Side-chain changes in a minibinder against RNA 2',3'-cyclic phosphodiesterase

The target was RNA 2',3'-cyclic phosphodiesterase from Pseudonocardia.

Target sequence: MPLVSRFVALVPPPEVRAAIRALLPSAPQVRWTAPAQWHVTLRFLGQADPPDLAAIAQGTAPFTLAVRGAGRFDDRVLWAALAGETDRLHALAAALGAADYRPHLTLGFGSGLSPLVTALRELRTPPWTVREIVLFRSERGVYSPLGSWALSGP

Starting binder sequence: QSFEDLDLSGLSPEARKDLQEIIDEHEENQEDSETFFQQFADFYASYGPSKTLRRIFRAIARLLQ

The predicted pose of the binder on its target:
Amino acid sequence: MPLVSRFVALVPPPEVRAAIRALLPSAPQVRWTAPAQWHVTLRFLGQADPPDLAAIAQGTAPFTLAVRGAGRFDDRVLWAALAGETDRLHALAAALGAADYRPHLTLGFGSGLSPLVTALRELRTPPWTVREIVLFRSERGVYSPLGSWALSGP
Amino acid sequence: QSFEDLDLSGLSPEARKDLQEIIDEHEENQEDSETFFQQFADFYASYGPSKTLRRIFRAIARLLQ
């Protein structure tokens, strides 16, 4: 029985994705994810129904994020780290139901990632304003949007 | 030495259910390891890098080599 999972995320705008891409080194040990797939997950839902996304978005003011630095999950997943108004990012994730939220933007998969994390310590983008949240469907690792909601809170 | 032998103790009931669904989808659809790690990364954001999740991830990574 194939299952379709869902998650709520932020999507960096195209100019920010281009800035990240321009700073990534040549690294044949990494299979880079496509910039079109880049996102910052806020809440993994699996098969659960989402909370009231419209209400949450209407209660959340836009806020600023940037990319600063990198990390890895074990030696298999390379990710870009988030900076900026990260307290607001955590608050949004908590409002969506994330319990132990750890923001990241997955860049790719590979092996021998420690030297890359070190090399990307100075990875930085210009800041951007987060203005919406997106509900995604994930099927076999292919992501498609199901809807989006503007952050319009006070 | 198999997914059935994974020790998921220490996860909340919600996290365990979500992770089990990712595992079941991988096994049922014979997905490659990269697809599993993509889904795991999204799951990871909500449940954080606890000692428990690191232990479980290592066990899964050994199964997927």
């Amino acid at each position: 029985m194939p299952l379709v999972s869902r998650f709520v995320a932020l999507v960096p705008p195209p100019e920010v994705r281009a800035a990240i891409r321009a700073l990534l080194p040549s690294a044949p040990q990494v299979r880079w994810t496509a910039p079109a797939q880049w996102h910052v997950t806020l809440r993994f839902l699996g098969q659960a129904d989402p909370p009231d996304l419209a209400a949450i978005a209407q209660g959340t003011a836009p806020f600023t994020l940037a990319v600063r630095g990198a990390g890895r999950f074990d030696d298999r997943v390379l990710w870009a780290a988030l900076a900026g108004e990260t307290d607001r990012l955590h608050a949004l994730a908590a409002a969506l139901g994330a319990a132990d939220y750890r923001p990241h933007l997955t860049l790719g998969f590979g092996s021998g990632l420690s030297p890359l994390v070190t090399a990307l310590r100075e990875l930085r983008t210009p800041p951007w304003t987060v203005r919406e949240i997106v509900l995604f469907r994930s099927e076999r690792g292919v992501y498609s949007p199901l809807g989006s909601w503007a952050l319009s809170g006070p | 030495q198999s997914f059935e032998d994974l020790d998921l103790s220490g996860l909340s009931p919600e996290a365990r259910k979500d992770l089990q669904e990712i595992i079941d989808e991988h096994e049922e659809n014979q997905e490659d390891s990269e697809t599993f790690f993509q889904q795991f990364a999204d799951f990871y954001a909500s449940y954080g890098p606890s000692k428990t999740l690191r232990r479980i991830f290592r066990a899964i990574a050994r199964l997927l080599q």

All structures and binding effects here were computed rather than measured, and may be mistaken.

Introduced into the starting binder, A61→I produced a predicted gain in binding. Both side chains rested against target R76 from helix 3, but the larger isoleucine probably covered more of that arginine's hydrocarbon stem. This mutant became the current lead.

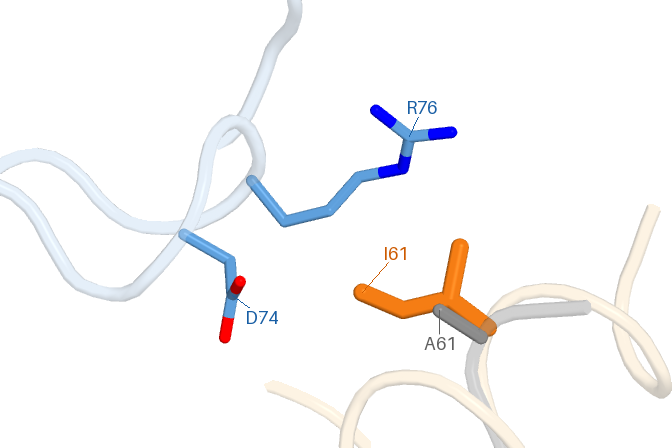
A61→I beside target D74 and R76, with the old side chain gray, the new one orange and target residues blue. Dashes in these pictures mark polar contacts in a single prediction; only those that persist from model to model count as bonds in the text.

Together, E34→L, F37→I, A41→E and R58→V made predicted binding far worse, and the lead stood. Binder E34 and R58 had formed salt bridges with target R31 and D74, while F37 had leaned on target R76 and F109, and the A41 backbone had hydrogen-bonded to target H104. The mutant could not be placed reliably, so the removed charge pairs were only one possible cause.

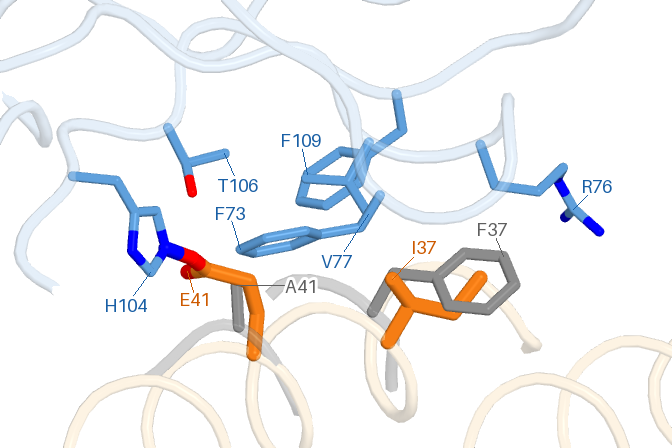
A41→E and F37→I near target F73, R76, H104 and F109.

With Q38→N, the modelled binder appeared to bind far less tightly, and the change was dropped. Either amide touched target F109, but binder F37 lost target R76, and binder D42 and S46 lost hydrogen bonds to target Y143 and D100. Shortening the side chain by one carbon may have shifted how helix 2 sat.

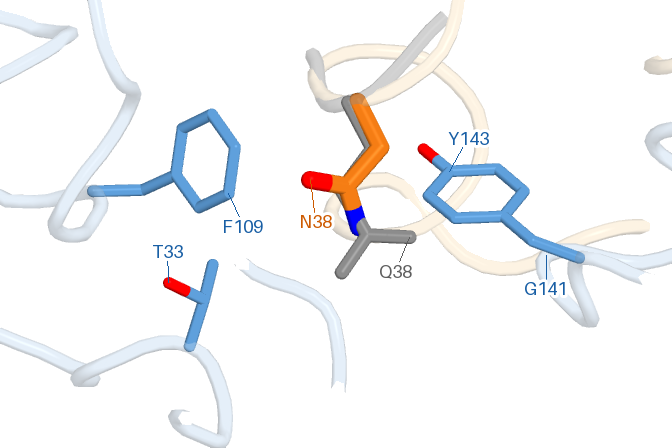
Q38→N among target T33, F109, G141 and Y143.

When F43→K was present, the binder's hold was predicted to loosen greatly. The phenylalanine had lain against target F44, whereas the mutant gave no trustworthy bound structure and was discarded. A charged amine was probably costly to bury against that aromatic ring.

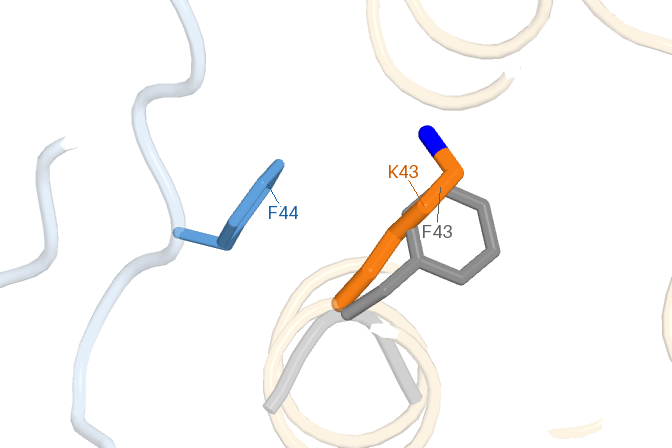
F43→K next to target F44.

Once A41→H was in the sequence, predicted affinity was lower, so alanine stayed. Histidine still hydrogen-bonded to target H104 and also reached target F73 and V77, but binder E21 and S46 lost bonds to the backbone of target Q47 and D100. Accommodating a ring midway along helix 2 may have disturbed the fit elsewhere.

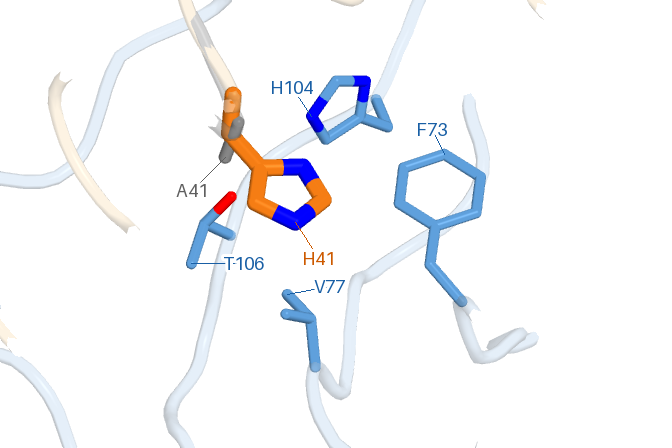
A41→H among target F73, V77, H104 and T106.

The Y44→M and I61→V form of the binder was predicted to grip more tightly and became the current lead. Methionine kept the tyrosine's contact with target F73 and added target H104, while valine stayed on target R76. Binder F40 and P49 also met target F73, and binder A41 met target T106. A flexible methionine may have allowed closer seating, though neither change was tested alone.

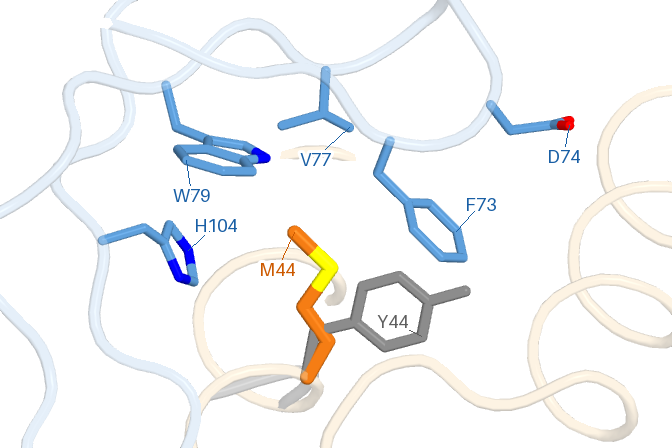
Y44→M near target F73, V77, W79 and H104.

Introduced into the current lead, E34→I and F43→A produced a large predicted loss in binding and were not kept. Isoleucine touched target R31 and F109 but could not replace the salt bridge to R31. Alanine still met target F44, with much less surface to offer. Either loss could have been responsible.

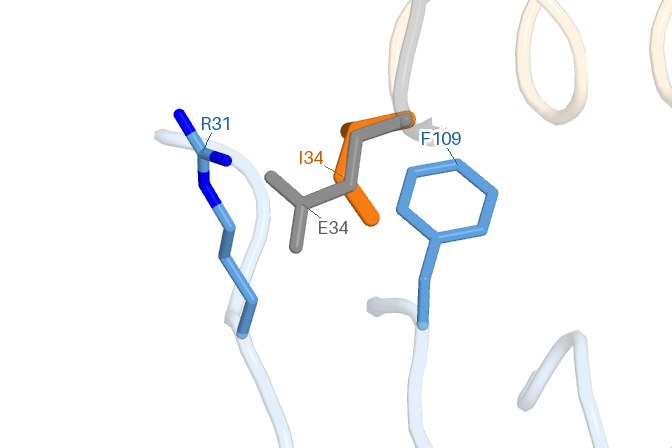
E34→I beside target R31 and F109.

The pair F43→Y and M44→Y made computed binding worse, leaving the lead unchanged. Binder Y43 stayed on target F44, but the restored Y44 lacked methionine's contact with target H104, and binder A41 and P49 parted from target T106 and F73. This fitted a preference for methionine, although the new hydroxyl at position 43 could also have hurt.

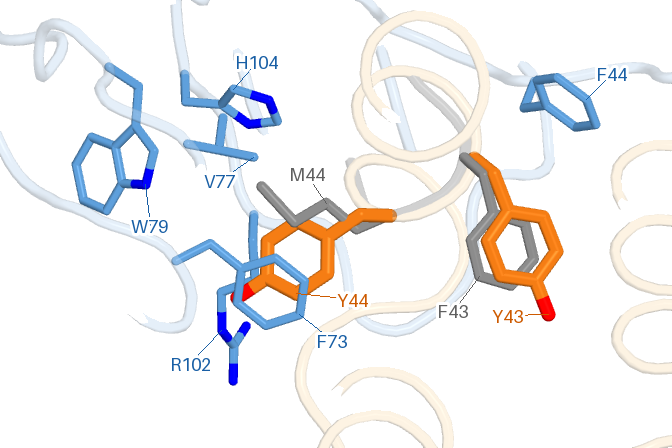
M44→Y and F43→Y near target F44, F73 and H104.

With D24→E, the binder appeared in the prediction to bind about as tightly, and the change was set aside. Both acids only grazed target L3 from helix 1, so extra length apparently mattered little here.

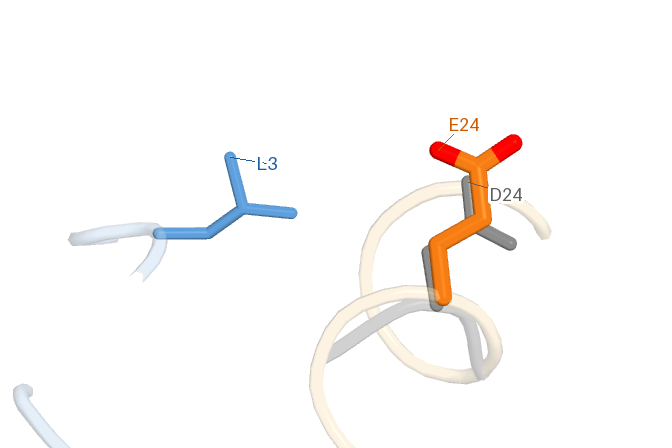
D24→E beside target L3.

When Q39→K was present, the binder's hold was expected to stay about level. Lysine, like glutamine, merely brushed target S5, F44 and S138. Helix 1 gained contacts with target L3 and V4, while binder M44 lost target H104. The lead kept its glutamine.

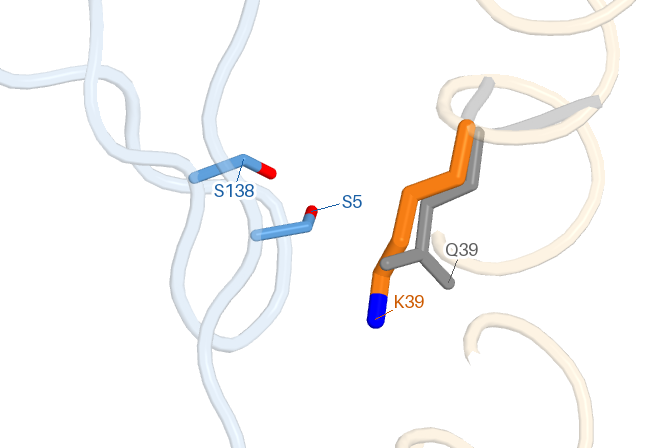
Q39→K near target S5 and S138.

Once F43→I was in the sequence, computed affinity was higher, and this mutant became the current lead. Isoleucine preserved the hydrophobic contact with target F44, while binder E34, T35 and Q38 picked up target F109, G141 and T106, and some other contacts lapsed. A compact nonpolar side chain may have seated helix 2 better than the ring did.

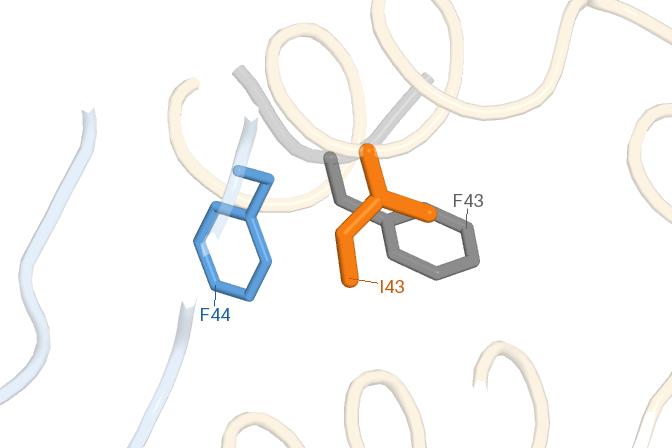
F43→I next to target F44.

The D42→N and P49→N form had a weaker predicted grip and was dropped. Binder N42 retained hydrogen bonds to target H39 and T41 but lacked the negative charge. In the binder's loop, proline had rested on target F73 and R102, whereas N49 only skimmed target D100. Lost charge and lost loop packing were both plausible causes.

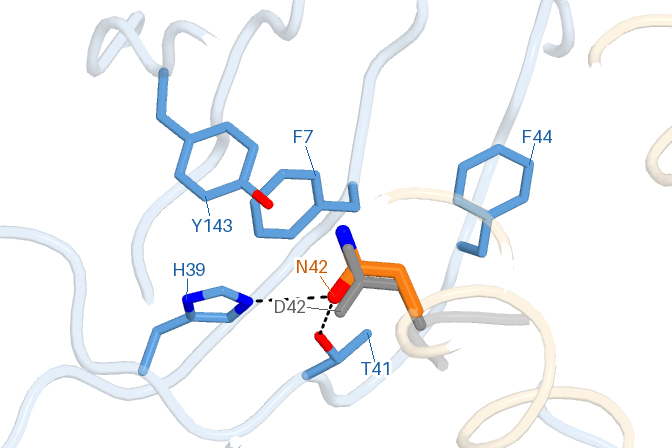
D42→N among target F7, H39, T41, F44 and Y143.

Introduced into the current lead, S46→T produced a modelled gain in binding and was carried forward. Threonine kept serine's hydrogen bonds to the backbone of target F44 and A99, and newly touched target A98. Its extra methyl group probably filled space at the end of helix 2, though hydrogen bonds elsewhere were also rearranged.

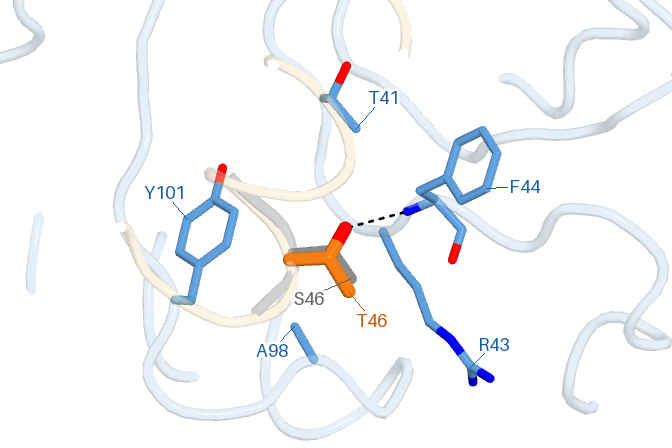
S46→T near target R43, F44 and A98.

In combination, E21→R, D24→E, Q39→K and V61→I made predicted binding better, and all four entered the lead. Arginine traded a hydrogen bond to the backbone of target Q47 for one to that of target V4, and binder R21, E24 and E28 gathered on target L3. Binder K39 gave up a bond to target S5 as binder E25 gained one, and I61 remained on target R76. Since D24→E and Q39→K had each been neutral earlier, the other changes were likelier contributors, but neither was isolated in this lead.

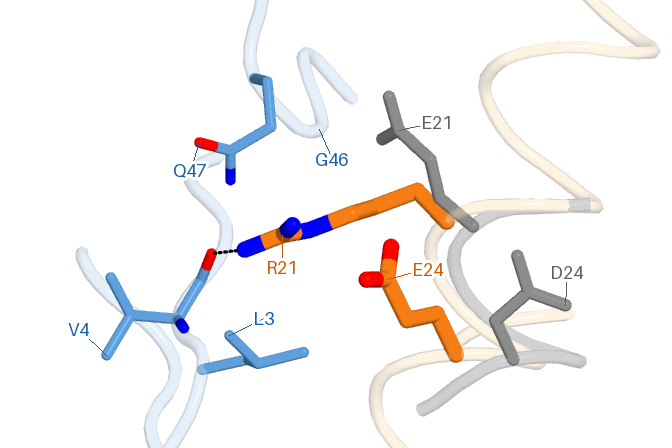
E21→R and D24→E near target L3, V4 and Q47.

With Q38→F, the modelled binder appeared to bind about as tightly, so glutamine stayed. The ring kept contacts with target T106 and F109 and extended to target T33, Q37, H39 and Y143. The wider contact did not explain the flat result, unless the cost of covering polar groups offset it.

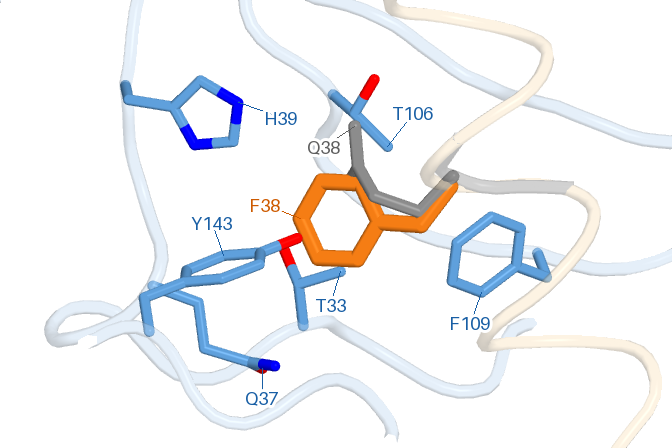
Q38→F among target T33, Q37, H39, T106, F109 and Y143.

When D18→E and D42→S were both present, the computed hold loosened, and neither was kept. Binder E18 stayed on target F44 and added a hydrogen bond to the backbone of target G46. Binder S42 still bonded to target T41 but no longer to target H39, making the shorter, uncharged serine the likelier, though unproven, cause.

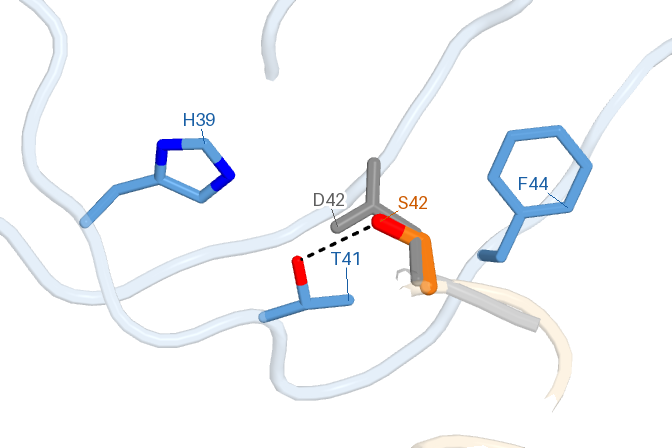
D42→S beside target H39, T41 and F44.

Once S33→E was in the sequence, predicted affinity was essentially unchanged, and the lead stood. Neither side chain, early in helix 2, made lasting contact with the target.

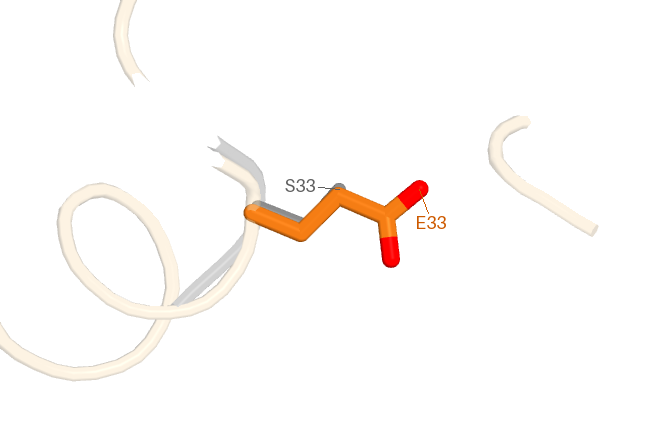
S33→E, with no target residue near enough to draw.

The E31→L, F37→L, A41→G and D42→K form was predicted to grip far less tightly and was discarded. Binder E31 had touched target R140, F37 target R76 and F109, and A41 target F73, but no dependable complex emerged for the mutant. Reversing the charge beside target H39 and T41 may have hurt, as may placing glycine within a helix.

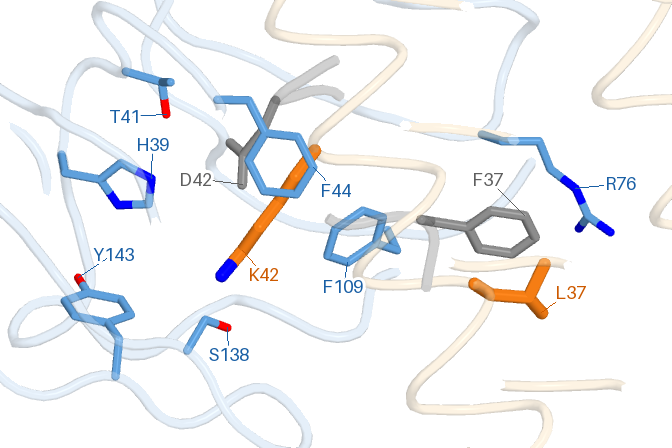
D42→K and F37→L near target H39, T41, R76 and F109.

The best design overall carried E21→R, D24→E, Q39→K, F43→I, Y44→M, S46→T and A61→I, and was predicted to bind far better than the starting binder.

Final binder sequence: QSFEDLDLSGLSPEARKDLQRIIEEHEENQEDSETFFQKFADIMATYGPSKTLRRIFRAIIRLLQ

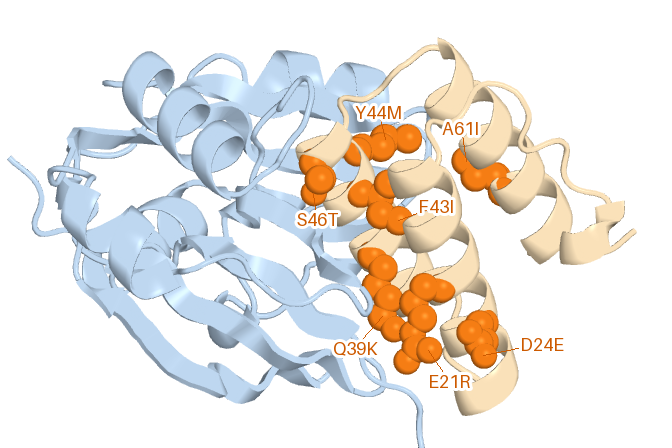
The final complex, with the target pale blue, the binder pale orange and side chains that differ from the start as orange spheres.

The predictions favored an interface centered on binder helix 2, with isoleucine at 43 against target F44, threonine at 46 bonding to the target backbone, and probably methionine at 44 against target F73. Position 41 did better as a small alanine than as histidine, and position 38 accepted glutamine or phenylalanine. On either side, they favored isoleucine over alanine at 61 against target R76, and a helix 1 that brought R21 and E24 onto target L3.

They also supported keeping binder D42 for hydrogen bonds to target H39 and T41, binder E34 and R58 for salt bridges to target R31 and D74, and binder F37 and P49 for packing, although these were only ever changed alongside others. The clearest things to avoid were lysine at 43, asparagine at 38 and histidine at 41. Added contacts alone did not ensure tighter predicted binding, and the single changes that helped kept an existing interaction while adjusting the side chain's size or shape.